The target is a biotin/lipoyl attachment domain protein from Acidobacteriaceae: MTIYLEMEGQQRKVRVERDAEGRIRTWLDDEPIAVDAQMLRPAVLSLIVDGRAHRVVLEEAVEETAVHVGRERIAYRLNDPRSLRSRRRSGESGDGPATLKASMPGRVVRVVHARGDSVAAGQGVLVIEAMKMQNEVKSPKDGTVAQLMVAAGDTVSAGQVLAVIE

The starting design is a 73-residue minibinder: MSKEEEKMLLIAVNAGIMFEQMFKSGKKKEFKPYLDENDPDVKKIEMLPYKNAADFIFVLKDGKKYRLRVEVQ

Computed backbone of the complex, before any changes:
């Protein structure tokens, strides 16, 4: 299996094969590279590339009608890739859940809605103090607080994920 | 190992290597995976980058789709 990767105006060639002994053989730009691949459990792979450990979680999307990452959302709805999102919790956020992020460094003053709470679009979920101002972090959509990553008193960084609304 | 499981394994290893190349570069938005037009099994690849992870979508010529979440440990 050969896949090309364009990065920084350069093309890289990645080739992966399984030999007759069942070993994984890998090449980068036709040069052999060392890769250690181990199945930890069904659909979860531990992969060491260049001394760095990675976790790969695989899922076959059966009965899926979603077409592309990062653009075409809900054009197809059958029983959509939401099988991933509705089995949920795999942390895949490509085109479904709304992620609430801190716009600047601050401290969580109050959590208005906790995990499991229903919220409406524009409804405040938590309050952050930044630059001596309290700023309400609002839900962008109707939904439920699926995850809450912070508590009152926590310090947060710009761009830090605070909550996930599904 | 079934043929399907083997295919999934090869896809996963390839995704991990691609992600490592992206991670080492530090520039996730400048990465675009694409196929050899003669690839016998894979029709399309998409990638959605995150801070320390990426989702890869593989669409196979037999119509099956795989989602892979790759993340640094």
């Amino acid at each position: 299996m050969t896949i090309y990767l364009e990065m920084e105006g350069q093309q890289r060639k990645v080739r992966v094969e399984r030999d007759a002994e069942g070993r994984i053989r890998t090449w980068l730009d036709d040069e052999p590279i060392a890769v250690d691949a181990q199945m930890l459990r069904p659909a979860v792979l531990s992969l060491i590339v260049d001394g760095r450990a990675h976790r790969v979680v695989l899922e076959e999307a059966v009965e899926e009608t979603a077409v592309h990452v990062g653009r075409e959302r809900i054009a197809y709805r059958l029983n959509d890739p939401r099988s991933l999102r509705s089995r949920r919790r795999s942390g895949e956020s490509g085109d479904g859940p709304a992620t609430l992020k801190a716009s600047m460094p601050g401290r969580v003053v109050r959590v208005v809605h906790a995990r499991g709470d229903s919220v409406a679009a524009g409804q405040g979920v938590l309050v952050i103090e930044a630059m001596k101002m309290q700023n309400e972090v609002k839900s962008p959509k109707d939904g439920t607080v699926a995850q809450l990553m912070v508590a009152a008193g926590d310090t947060v960084s710009a761009g830090q994920v605070l909550a996930v609304i599904e | 190992m079934s043929k399907e499981e083997e295919k999934m394994l090869l896809i996963a290893v390839n995704a991990g290597i691609m992600f490592e190349q992206m991670f080492k570069s530090g520039k996730k938005k400048e990465f675009k995976p694409y196929l050899d037009e003669n690839d016998p099994d894979v029709k399309k690849i998409e990638m959605l980058p995150y801070k320390n992870a990426a989702d890869f979508i593989f669409v196979l010529k037999d119509g099956k789709k795989y989602r892979l979440r790759v993340e640094v440990q």

The site is built mostly from strands in the target's N-terminal half. The binder's helix lies across a largely hydrophobic surface that includes target I3, V16, I24 and L47, with target R18 near one end and D50 and R52 near the other. The binder's first strand pairs with the backbone of target Y4 and E6, while its fourth strand and C-terminus run along target A53 to A61. All structures and binding effects described here come from computation, not measurement. Each candidate is made from, and compared with, the best design so far, called the parent sequence.

The first candidate carries A12I, at a helix position where alanine only grazes target L45, L47 and V56. It is predicted to bind about as strongly as the parent sequence, which is retained. The isoleucine rests against target L45, V56 and M131, but binder L9 loses its contact with target L45. The larger side chain may simply trade one hydrophobic contact for another.

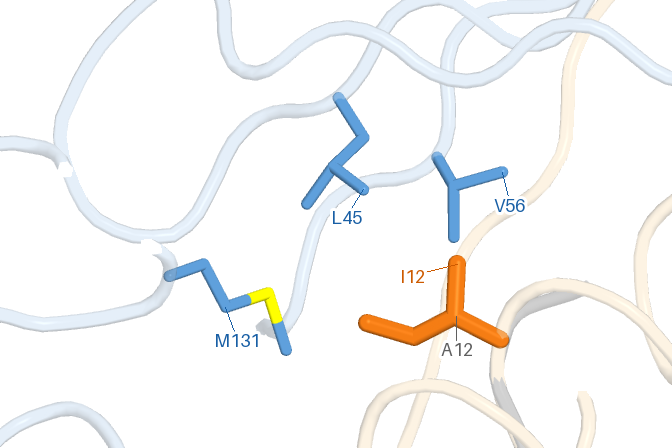
A12I is shown with the old side chain in gray, the new one in orange, and target L45, V56 and M131 in blue. Throughout, dashed lines are the polar contacts of just the one model drawn; the discussion ignores those that don't recur across predictions.

E6R reverses the charge of a helix glutamate that lies against target R18 and forms a salt bridge with it. Predicted affinity falls sharply, and the mutation is dropped. The variant cannot be placed on the target with confidence, so its contacts are unknown. A likely cause is that attraction to target R18 turns into repulsion between two arginines.

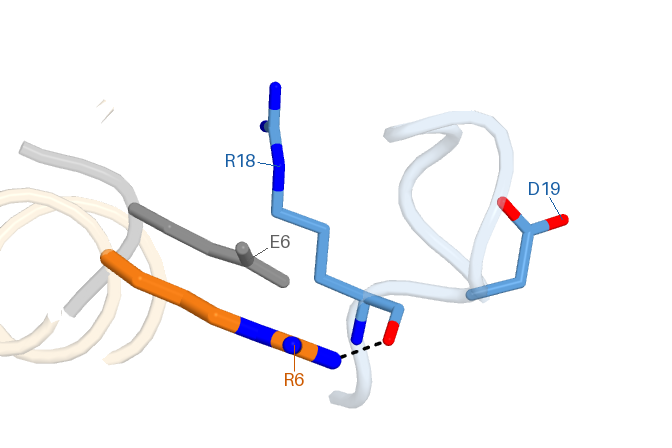
E6R is shown with target R18 and D19.

Q73F changes the binder's C-terminal residue, which touches target A53, H54 and R55 and hydrogen-bonds to R55 and the A53 backbone. Set against the parent sequence, its computed binding is roughly equivalent, and glutamine stays. Phenylalanine keeps the same neighbors and the backbone bond but gives up the bond to target R55. This suggests that the backbone matters more here than the side-chain amide.

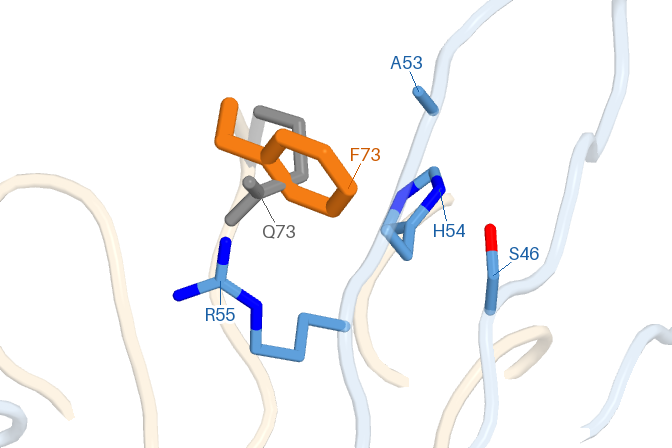
Q73F is shown with target S46, A53, H54 and R55.

E20Y replaces a helix glutamate that contacts target V49, forms a salt bridge with R52 and hydrogen-bonds to H54, while sitting near the like charge of target D50. The variant is expected to bind less strongly than the parent sequence and is set aside. Tyrosine touches target V49 and hydrogen-bonds to D50, but no longer engages R52 or H54. Binder K24 also loses its salt bridge to target D50. That polar network appears to be worth more than relief from one repulsion.

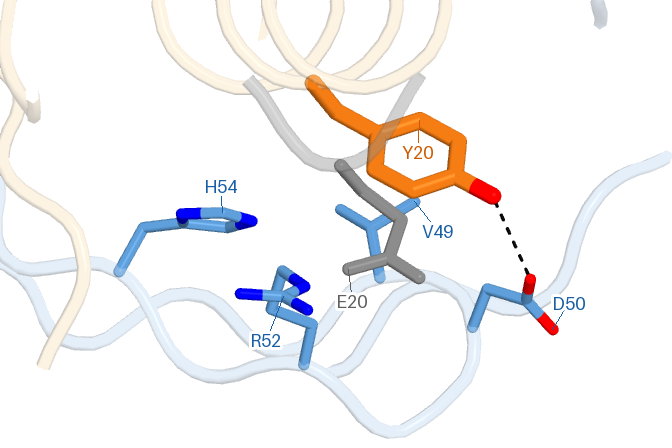
E20Y is shown with target V49, D50, R52 and H54.

The next candidate combines F19Y and E46A. Binder F19, in the helix, leans on target H54, while binder E46, in the second strand, has no consistent partner. Modelled affinity improves, and this becomes the parent sequence. The new tyrosine only brushes target H54, and the alanine only brushes target L78, so the contacts do not explain the gain. Removing a charge near hydrophobic target residues could help, but neither mutation is tested alone.

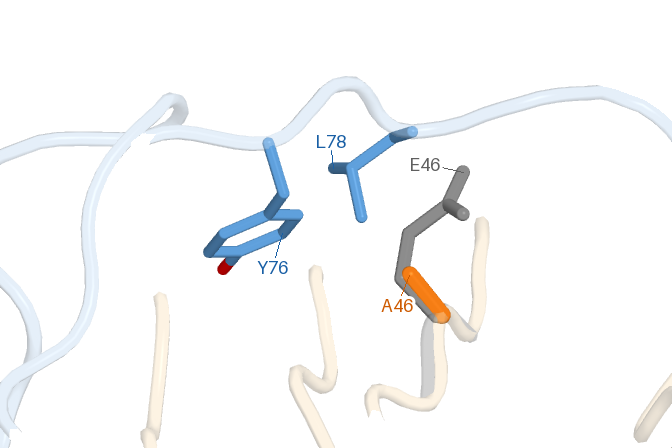
E46A is shown with target Y76 and L78.

Y66F removes the hydroxyl from a fourth-strand tyrosine that sits against target L58 and E60. Its predicted binding is judged worse than that of the parent sequence, so the candidate is not adopted. Phenylalanine touches the same two residues, while binder Y50 loses contact with target I74. Nothing at the mutated position accounts for the decline.

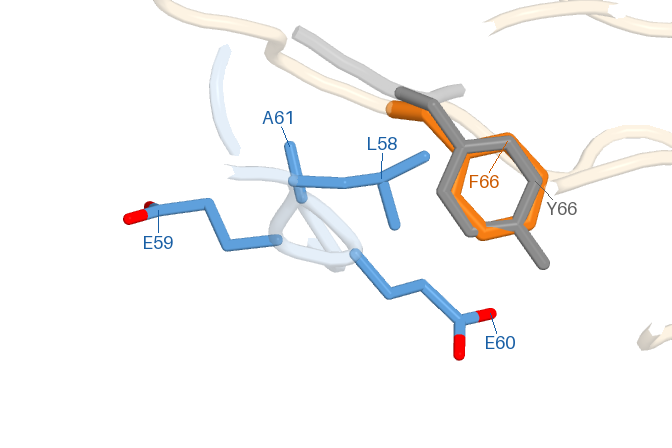
Y66F is shown with target L58, E59, E60 and A61.

V70D puts aspartate in place of a fourth-strand valine that rests on target V56. The variant is predicted to bind far less strongly than the parent sequence, and valine stays. No reliable bound arrangement emerges. Burying a carboxylate against a hydrophobic side chain is probably costly, and aspartate is also much less suited to a strand than valine.

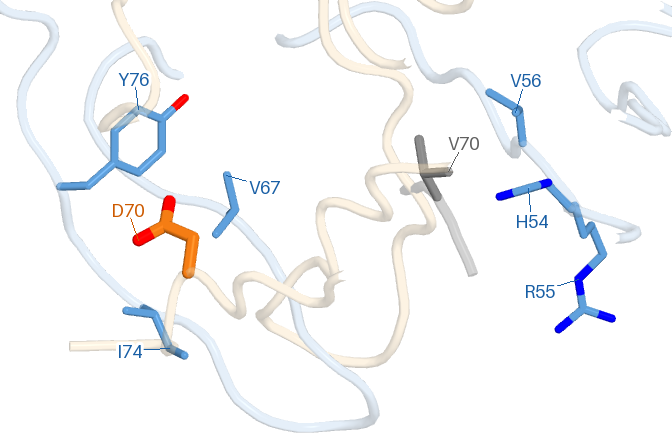
V70D is laid onto the earlier design's pose, with target H54, R55, V56, V67, I74 and Y76.

Y34F alters a first-strand tyrosine that pairs with the backbone of target Y4, touches Y4, E6 and Q11, and hydrogen-bonds to Q11. Computed affinity is essentially maintained, and the parent sequence stands. Phenylalanine preserves the pairing and the ring contacts without the bond to target Q11. That bond seems to add little, perhaps because water can replace it.

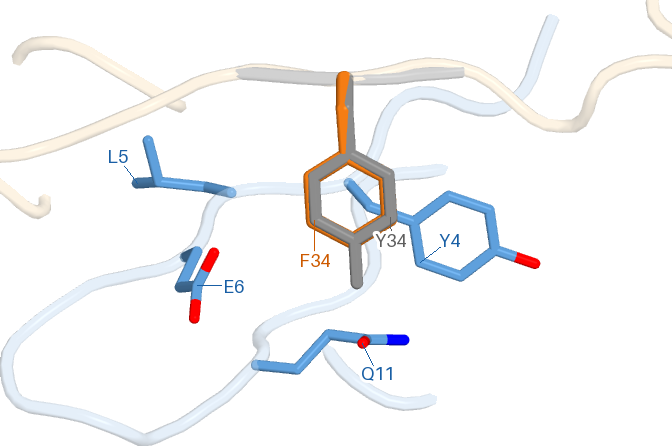
Y34F is shown with target Y4, L5, E6 and Q11.

L10F and K43D come together. Binder L10, in the helix, fits against target M1, V16 and E17, whereas binder K43, in the second strand, makes no lasting contact. Compared with the parent sequence, modelled binding is worse, and both are dropped. Phenylalanine additionally reaches target R18 and I24, the aspartate finds no partner, and binder N14 loses target V14. The ring may disturb the seating of the helix, or the charge reversal may be unfavorable; the two cannot be separated.

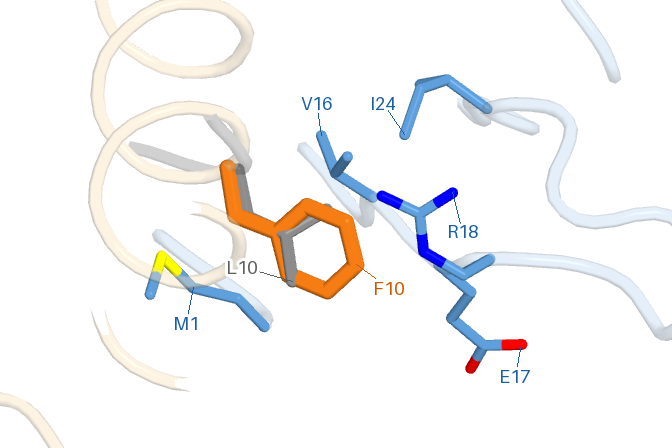
L10F is shown with target M1, V16, E17, R18 and I24.

L35P changes a leucine at the end of the binder's first strand that makes only glancing contact with target T2, I3 and Y4. The variant is expected to bind more strongly and becomes the parent sequence. Proline meets target P81, and neighboring binder D36 gains a backbone hydrogen bond with target T2 and contacts with T2 and Y4. Proline's restricted backbone plausibly holds the following loop where it can extend the strand pairing.

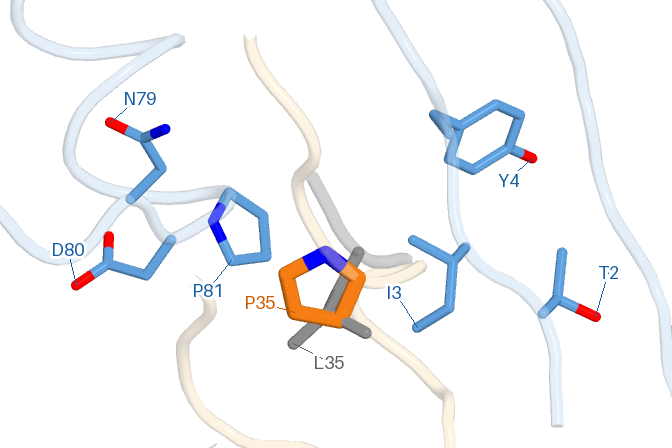
L35P is shown with target T2, I3, Y4, N79, D80 and P81.

M8Q and N14K both fall in the helix, where binder M8 touches target L58 and binder N14 lies among target I3, V14 and V16. Predicted affinity worsens, and neither is kept. Glutamine still reaches target L58, and lysine contacts target M1, I3 and V16. However, binder L10 loses target V16 and E17, and binder I11 loses target M1. A long, charged residue may fit this hydrophobic patch poorly, though the added polarity at binder position 8 could also contribute.

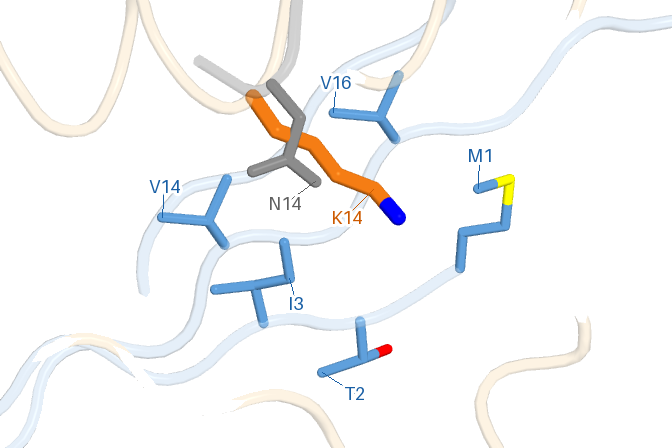
N14K is shown with target M1, T2, I3, V14 and V16.

R69I replaces a fourth-strand arginine whose backbone pairs with target V57. Its computed binding is judged far worse than that of the parent sequence, so arginine remains. The backbone bond survives, but the binder shifts on the target, losing the salt bridge from binder E6 to target R18 and the contact of binder I57 with target Y76. Arginine may help set the overall placement, although its own contacts do not show how.

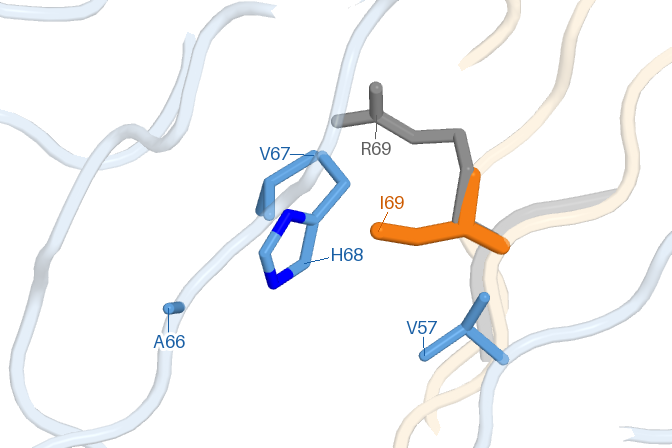
R69I is shown with target V57, A66, V67 and H68.

Another candidate pairs M18L with P35L. Binder M18 contacts target I3 from the helix, and binder P35 contacts target P81. The variant is predicted to bind less strongly than the parent sequence and is set aside. Binder L18 touches target I3, L5 and V14, and binder L35 touches target I3. In the loop, binder D36 loses target Y4 and binder D39 loses its hydrogen bond to the target T2 backbone. This fits a role for proline in positioning the loop, but M18L may share the cost.

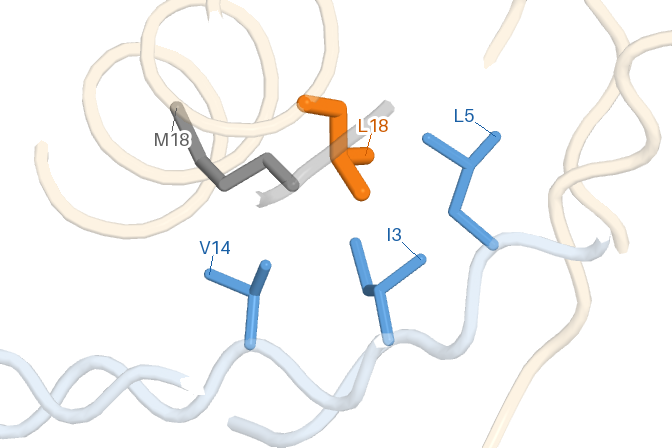
M18L is shown with target I3, L5 and V14.

P35E changes only that proline, the neighbor of target P81. Modelled affinity declines, and proline is retained. Glutamate scarcely reaches target Y4, and the backbone bond between binder D36 and target T2 disappears. As with leucine, a more flexible residue seems less able to keep the loop against the target.

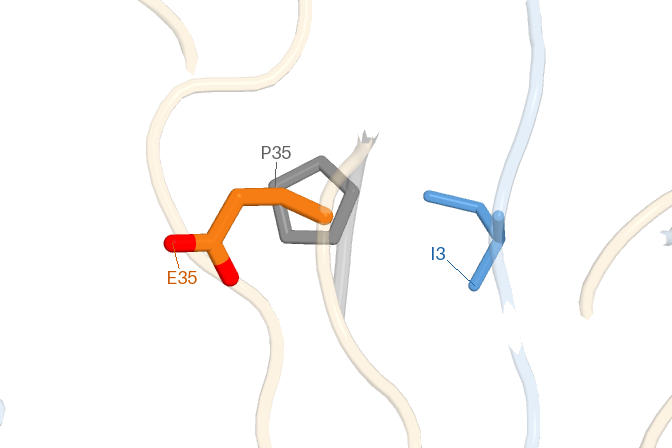
P35E is shown with target I3.

Y66F is now made in the parent sequence that carries P35, where binder Y66 still lies against target L58 and E60. Its predicted binding is judged better, and it becomes the parent sequence. Phenylalanine keeps both contacts, while binder D39 loses its bond to target T2 and binder V42 loses target I3. These changes do not explain the gain. Since the same mutation fares worse alongside binder L35, its effect may depend on the background or reflect uncertainty in the prediction.

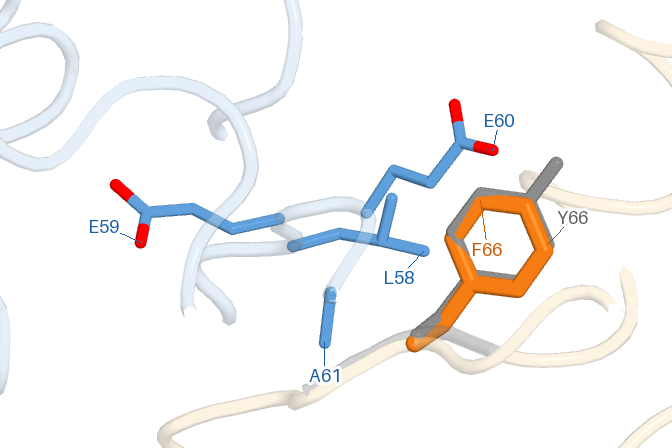
Y66F is shown with target L58, E59, E60 and A61.

M1E replaces the binder's N-terminal methionine, which rests against target R18. The variant is expected to bind less strongly than the parent sequence, and methionine stays. Despite its complementary charge, glutamate forms no stable contact, and binder Q21 loses a hydrogen bond to target R12. At a mobile chain end, glutamate may favor solvent, whereas methionine can lie along the arginine side chain.

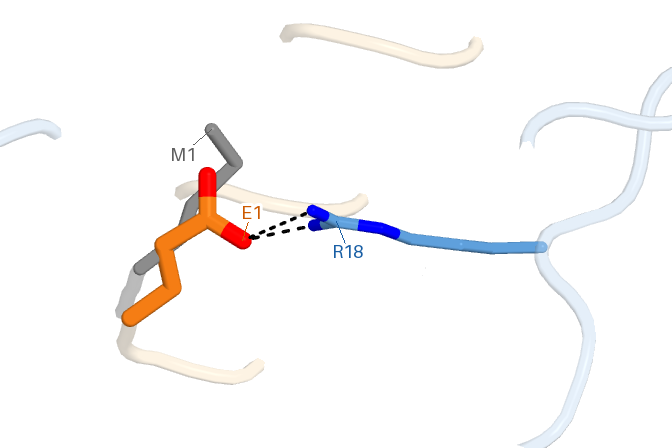
M1E is shown with target R18.

The best design overall carries F19Y, L35P, E46A and Y66F. It has a confidently modelled interface and is predicted to bind far better than the starting design: MSKEEEKMLLIAVNAGIMYEQMFKSGKKKEFKPYPDENDPDVKKIAMLPYKNAADFIFVLKDGKKFRLRVEVQ

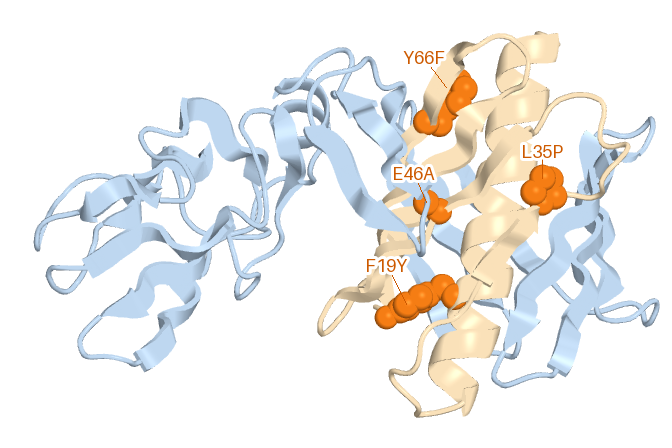
The final complex is shown with the target in pale blue, the binder in pale orange, and side chains that differ from the start as orange spheres.

The predictions favor a binder that pairs with both target strand edges and lays a mostly hydrophobic helix face between them. Binder K32, Y34 and D36 pair with target E6, Y4 and T2, and proline is the preferred residue tried at binder position 35. On the other side, binder positions 65 to 73 supply the backbone pairing, with F66, L68 and V70 covering target L58 and V56. Binder position 70 is best kept hydrophobic, and position 69 favors arginine over isoleucine. In the helix, binder L9, L10, V13, I17 and M18 provide the nonpolar surface, with a compact, neutral N14 among them. Glutamates at binder positions 6 and 20 suit target R18 and R52, while binder position 1 favors methionine over glutamate.

Isoleucine at binder position 12 and phenylalanine at 34 or 73 are tolerated without predicted benefit. Binder Y19 and A46 are supported only as a pair, and F66 only alongside P35. The clearest things to avoid are a positive charge at binder position 6, aspartate at 70 and isoleucine at 69. Reaching more target residues is not enough, since the candidates carrying L10F or M18L do so at those positions and are still predicted to bind less well.